# Shaping a minibinder for a ribosomal protein acetyltransferase

A tryptophan, with its broad indole ring, sits on a β-strand of the ribosomal protein bS18-alanine N-acetyltransferase from Idiomarina xiamenensis, within the site that a 73-residue minibinder is modelled to cover. Every structure and binding outcome here is a prediction, with nothing measured.

Target sequence: MSAVRLTEFVPQLTHYSIEQQSHPLPWSEKNFCSCQGSQYRNRLLSIADEAIGFSICQQVFDEITLMNIAVLPSFRGQGWGAYLLRDVIDYSKHKRLTLWLEVRASNHVAISLYRQYGFCEVGRRPNYYPCENKAHEDALVMRWQHAE

Starting binder: MLRLVEKFGFRSEEVHDAARRFFERYSQRVFILMLQMLAEGLITVEEVAELADAAAPGEGDEAFLERYQELRQ

In silico complex, binder last:
């Protein structure tokens, strides 16, 4: 049976292949590996000791931002993205934090998922994300607040 | 996110305006790092305004992160 594990991690070169394979416009290696220090909450998802995904969050004061979330393409469609999201939400609830993220306005699947988990759109950044071949699209700024 | 400007203790309209314009063009991660650098005295409000004016939306993050790493060394 495959053991599922979520552990704290410091992003290093050994993890960077997940970033490269998961995002069409990946962070640079240097910037990916720079997400370290006490204000970062970074979680590595492993199945049978193989790293398959991660979340990278930054917490400042009572606010936490989900800055990067990734699951290897071969493991998509199995609920692991929601698993990682739930981990961040549960932490935010436990610590009574406000949780933020940004998402492309066209990413209706992700937006629907975030709303299902209690995120609300609270703002937009006009023409923020590049699209294929020179166009840009808005970023939605979404917020989750604990219910109390 | 812009409420973080207050939480870091910045009160001037100049800082708030520069931060707002910066936030429109840079990611939340870079915005937070910018506020930290401003609080630490590693950059000035004038530099924040210049960076906000220089970048196309969504295109300044990598250059800022490289500069941040240089300034922290």
């Amino acid at each position: 049976m495959s053991a599922v594990r979520l552990t704290e991690f410091v992003p290093q070169l050994t993890h960077y292949s997940i970033e490269q394979q998961s995002h069409p416009l990946p962070w640079s290696e240097k910037n990916f590996c720079s997400c370290q220090g006490s204000q970062y909450r970074n979680r590595l998802l492993s199945i049978a000791d193989e790293a398959i995904g991660f979340s990278i969050c930054q917490q400042v004061f009572d606010e936490i931002t989900l800055m990067n979330i990734a699951v290897l393409p071969s493991f998509r469609g199995q609920g692991w993205g929601a698993y990682l999201l739930r981990d961040v939400i549960d932490y935010s609830k436990h610590k009574r934090l406000t949780l933020w993220l940004e998402v492309r306005a066209s990413n209706h699947v992700a937006i629907s998922l975030y709303r299902q988990y209690g995120f609300c759109e609270v703002g937009r950044r006009p023409n923020y994300y590049p699209c294929e071949n020179k166009a840009h699209e808005d970023a939605l700024v979404m917020r989750w607040q604990h219910a109390e | 996110m812009l409420r973080l400007v207050e939480k870091f203790g910045f009160r001037s309209e100049e800082v708030h305006d520069a931060a707002r314009r910066f936030f429109e063009r840079y990611s939340q991660r870079v915005f937070i790092l910018m506020l930290q650098m401003l609080a630490e005295g590693l950059i000035t409000v004038e530099e924040v305004a210049e960076l906000a004016d220089a970048a196309a939306p969504g295109e300044g993050d990598e250059a800022f992160l490289e500069r941040y790493q240089e300034l922290r060394q």

At the start, the binder's helix 1 lies against target Val60 to Glu63. Helix 3 reaches across target strands bearing Gln58, Thr65, Met67 and Glu102, and the stretch before it meets target Arg125 and Tyr128. Helix 5 faces target Ser28, Lys30 and Asn31.

Each mutant carries two swaps in the binder and is compared with the working design, the best so far, which it replaces only if it does better.

## 1. Positions 28 and 58

What happens when Gln28 goes to Ile and Gly58 to Leu?

Result: Computed binding rises sharply, and this mutant becomes the working design. In helix 3, Gln28 touched target Thr65 and hydrogen-bonded to Glu102. Ile28 keeps both partners, bonding to Glu102 through its backbone, and adds target Trp100, whose ring suits a nonpolar neighbour. Leu58 in helix 5 makes no lasting contact, so Ile28 is the likelier contributor, though neither swap is tested alone.

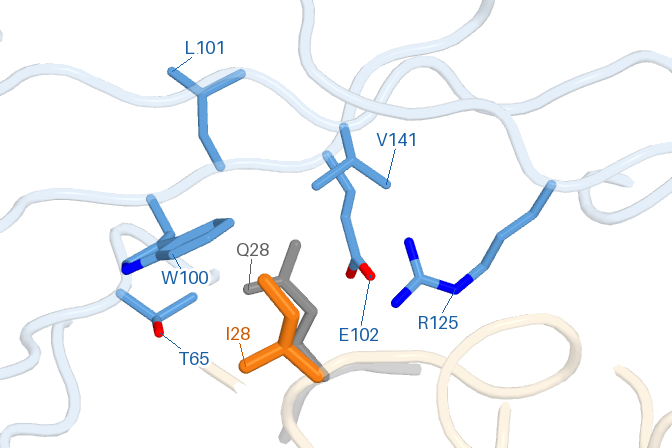
Gln28 to Ile near target Thr65, Trp100 and Glu102, with the old side chain gray, the new one orange and target residues blue. The close-ups each come from a single predicted structure, whose polar contacts are dashed; the text counts only contacts that most of the models share.

## 2. Positions 8 and 27

How does Phe8 to Leu fare with Ser27 to Tyr?

Result: Computed binding goes down. In helix 1, Phe8 lay against target Val60 and Phe61, while the smaller Leu8 reaches only Phe61. Loop residue 27 still hydrogen-bonds to target Tyr128 and now touches Glu102 and Tyr129 too, but these additions may not make up for the lost nonpolar contact.

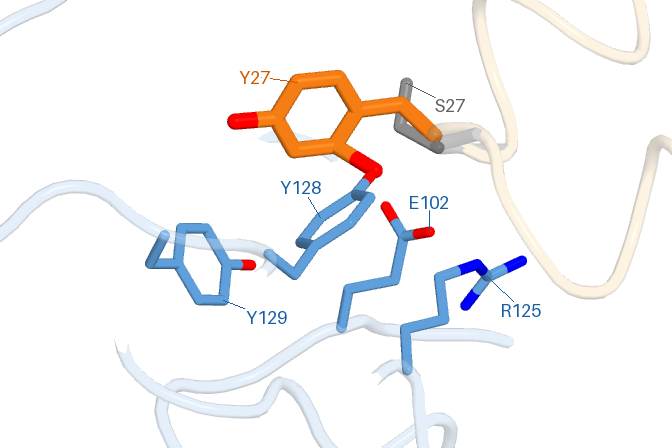
Ser27 to Tyr among target Glu102, Tyr128 and Tyr129.

## 3. Positions 4 and 29

What follows from Leu4 to Asn and Arg29 to Asp?

Result: Computed binding plunges, and the binder cannot be placed reliably. Leu4 in helix 1 rested against target Val60, Phe61 and Glu63, a partly greasy patch that probably suits Asn poorly. Arg29 in helix 3 hydrogen-bonded to target Asn31 and Ser34, and Asp is much shorter and opposite in charge. Either swap could be responsible.

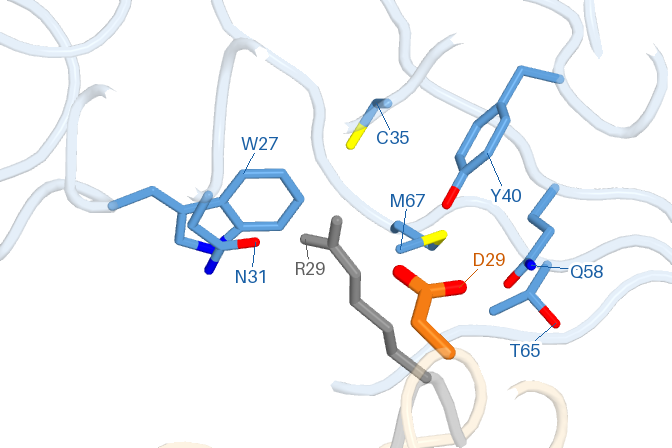
Arg29 to Asp, overlaid on the earlier pose, near target Trp27, Asn31 and Met67.

## 4. Positions 4 and 27

What do Leu4 to Phe and Ser27 to Trp do?

Result: There is a large drop in computed binding, with no dependable placement. Both swaps add bulky rings, one where Leu4 met target Val60 and Phe61, the other where Ser27 hydrogen-bonded to target Tyr128. Crowding is plausible, but no new contacts can be read to confirm it.

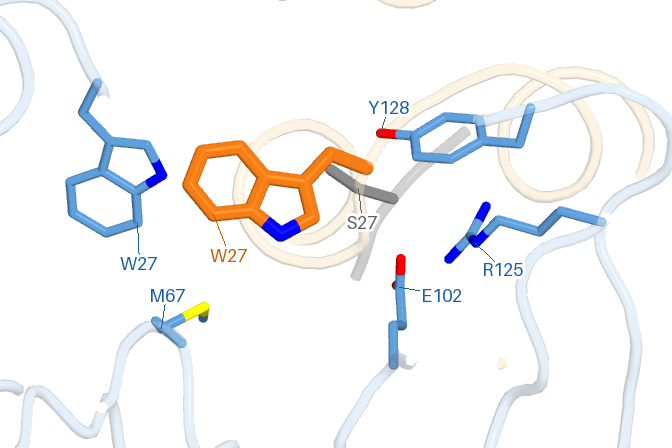
Ser27 to Trp near target Glu102, Arg125 and Tyr128.

## 5. Positions 27 and 28

What if Ser27 to Trp is paired with Ile28 to Tyr?

Result: Computed binding falls steeply. Trp27 touches target Tyr128 without the hydrogen bond that Ser made. Tyr28 bonds to target Thr65 but gives up both Trp100 and Glu102, suggesting that its long, rigid ring cannot settle where Ile does.

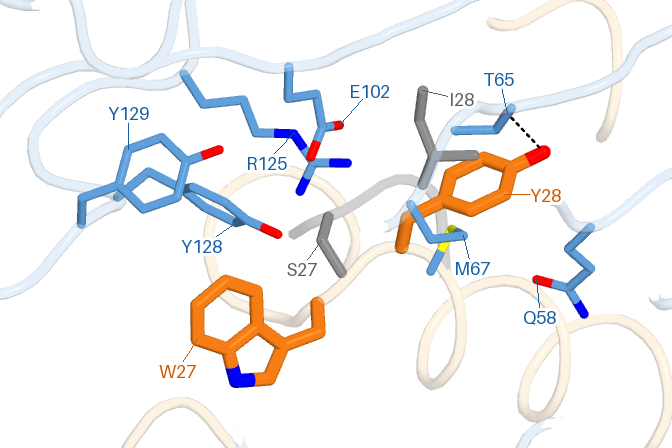
Ile28 to Tyr and Ser27 to Trp near target Thr65, Glu102 and Tyr128.

## 6. Positions 28 and 62

How do Ile28 to Thr and Glu62 to Ala compare with the working design?

Result: The pair sends computed binding far down. Thr28 is branched like Ile and adds a hydrogen bond to target Glu102, yet it misses Trp100. In helix 5, Ala62 loses Glu's hydrogen bond to target Ser28. The extra polar contact apparently cannot offset these losses.

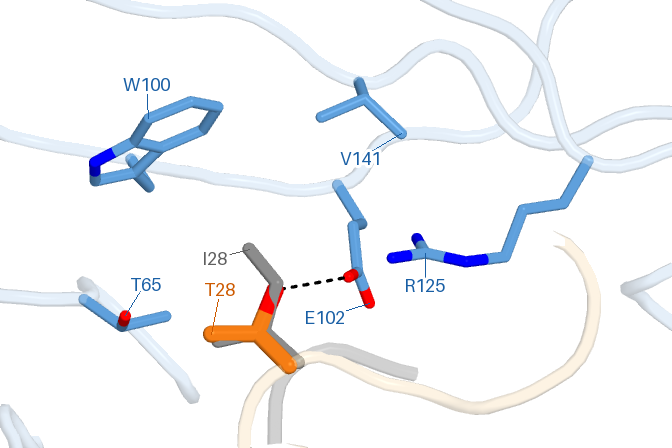
Ile28 to Thr near target Thr65, Trp100 and Glu102.

## 7. Positions 4 and 28

What comes of Leu4 to Ile with Ile28 to Gly?

Result: Computed binding drops heavily, and the binder's position is uncertain. Gly removes the side chain that met target Thr65, Trp100 and Glu102, and it may loosen helix 3. Ile4 stays nonpolar, but its different branching could also fit poorly beside target Val60 and Phe61.

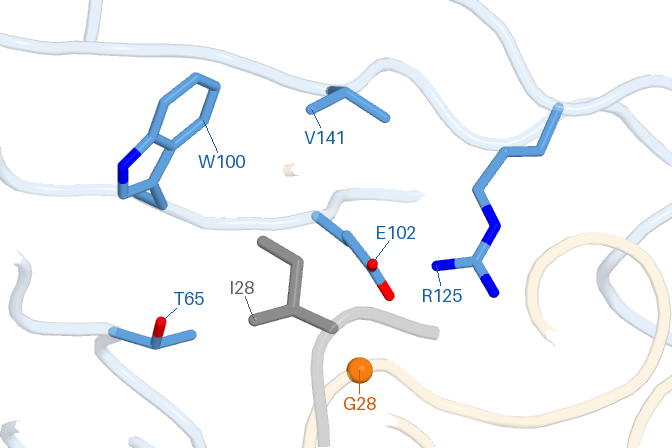
Ile28 to Gly near target Thr65, Trp100 and Glu102.

## 8. Positions 29 and 62

Where do Arg29 to Ser and Glu62 to Leu lead?

Result: Computed binding is much lower. Ser29 loses Arg's hydrogen bonds to target Asn31 and Ser34, probably for lack of reach, and bonds through its backbone to target Gln58. Leu62 trades a hydrogen bond to target Ser28 for contact with Asn31. The whole binder shifts, drawing its Leu4 away from target Val60 and Phe61.

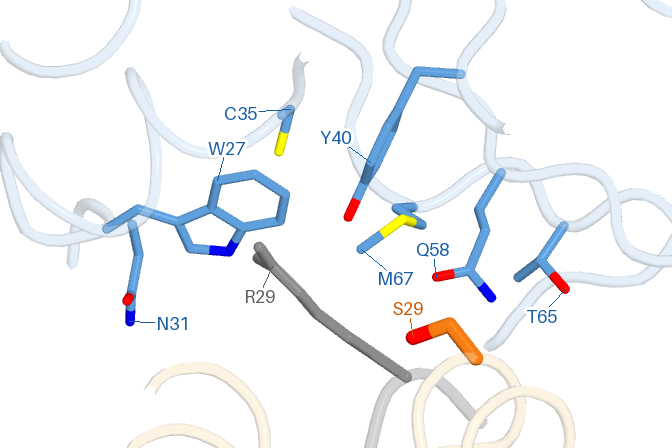
Arg29 to Ser near target Asn31, Gln58, Thr65 and Met67.

## 9. Positions 7 and 26

What is the effect of Lys7 to Gln and Tyr26 to His?

Result: Computed binding goes up, and both swaps join the working design. In helix 1, Gln7 still touches target Phe61 but loses Lys's salt bridge to Asp62. Loop residue 26 keeps its backbone hydrogen bond to target Arg125. These contacts do not explain the gain, which may arise elsewhere: binder Arg3 now forms a salt bridge with target Glu63, and binder Leu58 settles against target Tyr128 with a backbone-to-backbone hydrogen bond.

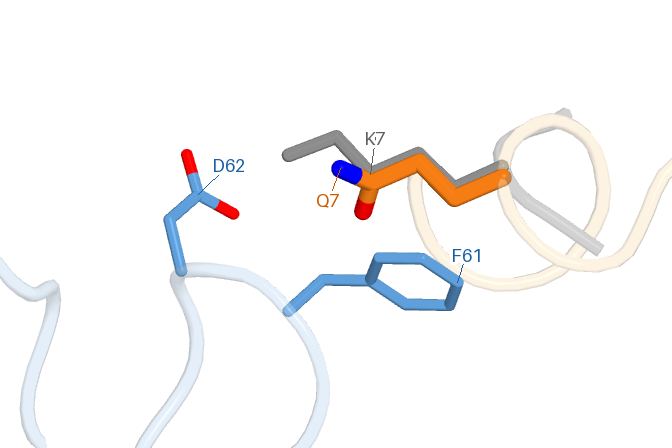
Lys7 to Gln beside target Phe61 and Asp62.

## 10. Positions 58 and 70

How does the binder respond to Leu58 to Gly and Glu70 to Arg?

Result: Computed binding declines. Leu58 lay against the rings of target Tyr128 and Pro130, whereas Gly only grazes Tyr128. Further along helix 5, Arg70 loses Glu's salt bridge to target Lys30, as expected of two positive side chains. Both losses may count.

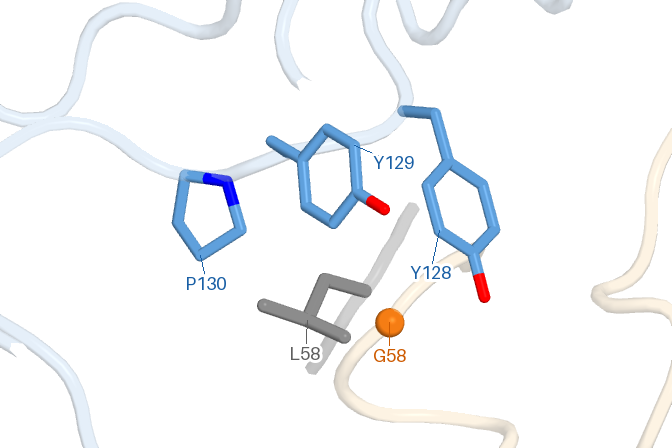
Leu58 to Gly near target Tyr128, Tyr129 and Pro130.

## 11. Positions 26 and 28

What happens with His26 to Gln and Ile28 to Ser?

Result: A steep fall in computed binding follows. Gln26 preserves the backbone bond to target Arg125. Ser28, like Thr before it, adds a hydrogen bond to target Glu102 but misses Trp100, again hinting that nonpolar bulk matters more here. Binder Leu58 also lets go of target Tyr128 and Pro130.

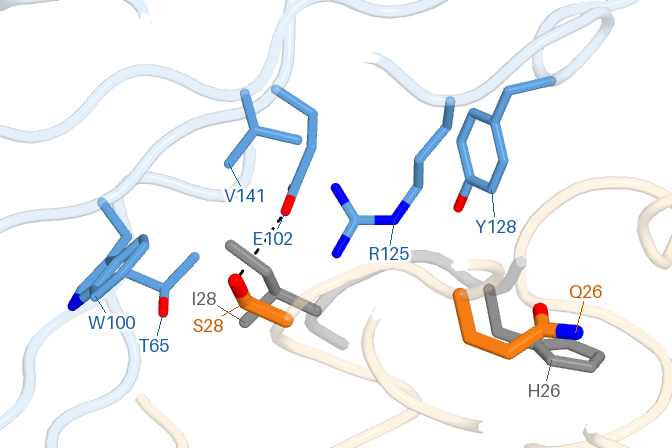
Ile28 to Ser and His26 to Gln near target Trp100, Glu102 and Arg125.

## 12. Positions 62 and 70

What do Glu62 to Phe and Glu70 to Leu bring?

Result: Computed binding holds about steady, so the working design stays. By now Glu62 only brushes target Trp27 and Asn31, and Phe62 rests against Trp27. Leu70 gives up the salt bridge to target Lys30. The gain and loss may cancel, or both may matter little.

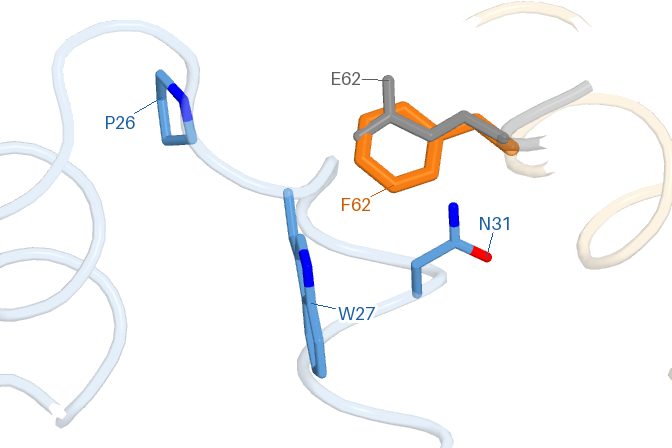
Glu62 to Phe near target Pro26, Trp27 and Asn31.

## 13. Positions 58 and 61

How does Leu58 to Met fare alongside Asp61 to Leu?

Result: Down goes computed binding. Met58, though nonpolar, only skims target Tyr128, losing the backbone bond there and the contact with Pro130. Leu61, also in helix 5, cannot supply the hydrogen bond that Asp made to target Tyr128. Together the swaps seem to loosen the hold on this target loop.

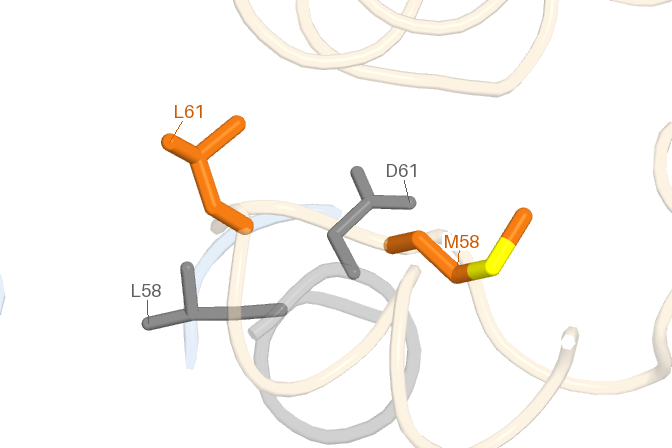
Leu58 to Met and Asp61 to Leu, with the old binder overlaid on the new pose and no target residue near enough to draw.

## 14. Positions 8 and 56

What follows from Phe8 to Leu with Ala56 to Ile?

Result: Computed binding drops a long way. Leu8 again keeps target Phe61 and loses Val60. Loop residue Ala56 was just within reach of target Tyr128, and Ile56 finds no stable partner. Binder Leu58 loses its backbone bond to Tyr128, so the added bulk may disturb the approach to helix 5.

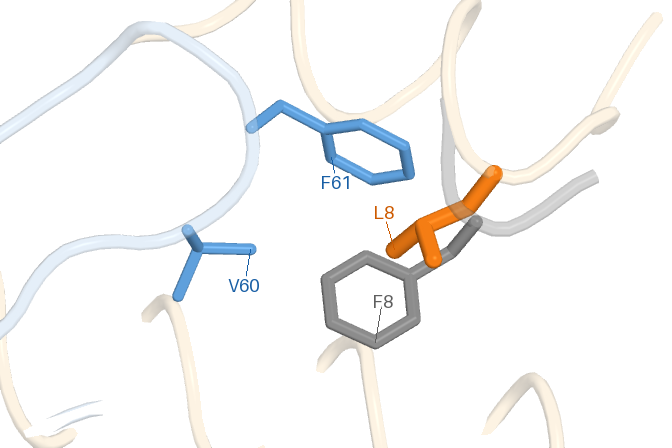
Phe8 to Leu beside target Val60 and Phe61.

## 15. Positions 3 and 25

What if Arg3 goes to His and Arg25 to Asp?

Result: The mutant loses much of its computed binding. Arg3 in helix 1 formed salt bridges with target Asp62 and Glu63, which the shorter, mostly neutral His hardly reaches. Position 25 in helix 2 only grazes target Arg125 and Tyr128 either way, but binder Leu58 detaches from Tyr128 and Pro130. The lost charge pairing is a plausible contributor.

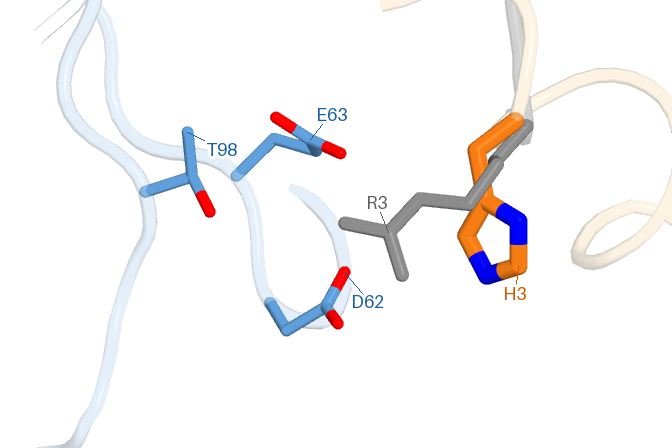
Arg3 to His near target Asp62, Glu63 and Thr98.

## 16. Positions 7 and 28

What is the effect of Gln7 to Lys and Ile28 to Gln, both starting residues?

Result: Computed binding sinks far below the working design's. Lys7 forms salt bridges with target Asp62 and Glu63, while binder Arg3 loses its bridge to Glu63, perhaps through competition. Gln28 keeps target Thr65 and Glu102 but loses Trp100, mirroring the first mutant.

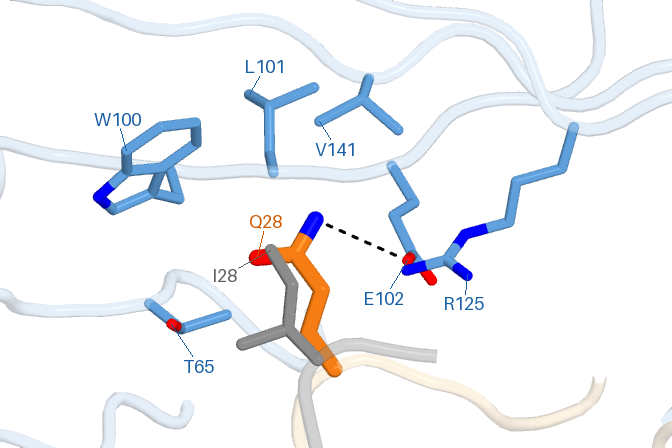
Ile28 to Gln near target Thr65, Trp100 and Glu102.

## 17. Positions 8 and 66

How do Phe8 to Arg and Glu66 to Asp turn out?

Result: Computed binding falls sharply, leaving no trustworthy arrangement of the complex. Arg puts a charge where Phe8 covered nonpolar target Val60 and Phe61, which is probably unfavorable. In helix 5, Asp66 may also be too short for Glu's hydrogen bond to target Ser28.

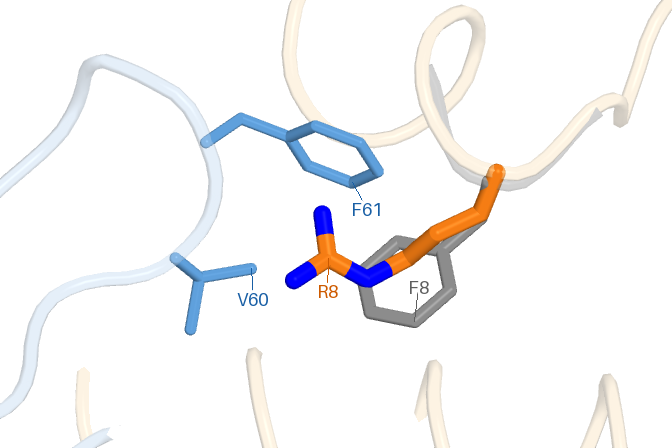
Phe8 to Arg, overlaid on the earlier pose, beside target Val60 and Phe61.

## 18. Positions 29 and 66

What comes of Arg29 to Tyr with Glu66 to Leu?

Result: This pair lowers computed binding greatly. Tyr29 touches target Gln58 and Met67 but abandons Trp27 and the hydrogen bonds to Asn31 and Ser34. Leu66 loses the bond to target Ser28. This polar face seems to prefer long, flexible hydrogen-bonding partners.

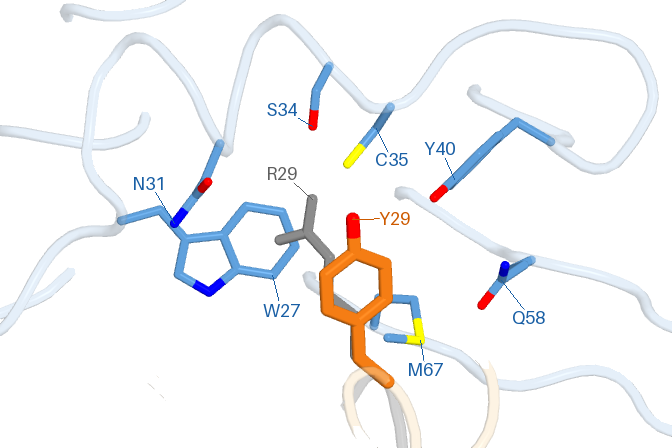
Arg29 to Tyr among target Trp27, Asn31, Ser34, Gln58 and Met67.

## What this target wants from a binder

The best design is mutant 9, which carries Lys7 to Gln, Tyr26 to His, Gln28 to Ile and Gly58 to Leu. Its interface is modelled with confidence, and its computed binding is far above the start's.

Final binder: MLRLVEQFGFRSEEVHDAARRFFERHSIRVFILMLQMLAEGLITVEEVAELADAAAPLEGDEAFLERYQELRQ

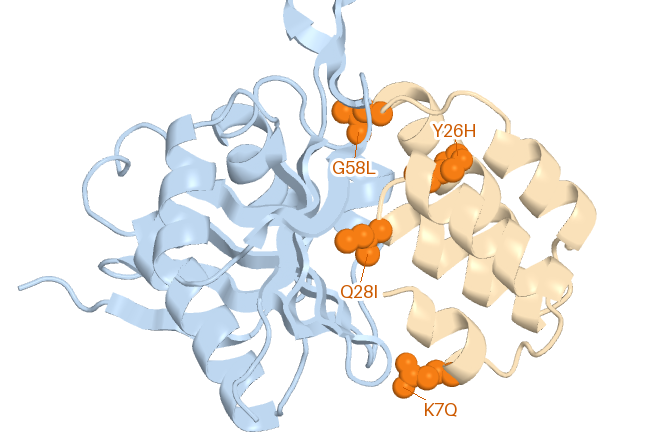
The whole final complex, with the target pale blue, the binder pale orange and side chains that differ from the start shown as orange spheres.

Because swaps came in pairs, the role of each position is inferred. The predictions most consistently favor Ile at binder position 28, a medium-sized nonpolar side chain that reaches target Trp100 while its backbone bonds to Glu102. Every mutant with Gly, Ser, Thr, Gln or Tyr in its place has much lower computed binding.

They also favor Leu4 and Phe8 over target Val60 and Phe61, a positive Arg3 beside target Asp62 and Glu63, and a long, hydrogen-bonding Arg29 reaching target Asn31 and Ser34. In helix 5, they favor Leu58 and Asp61 at target Tyr128, and Glu66 at target Ser28. Binder position 26 binds through its backbone, and positions 62 and 70 tolerate at least one nonpolar pairing.

The predictions argue against large rings at binder position 27, a smaller or charged residue at 8, and trading nonpolar contact at 28 for an extra hydrogen bond.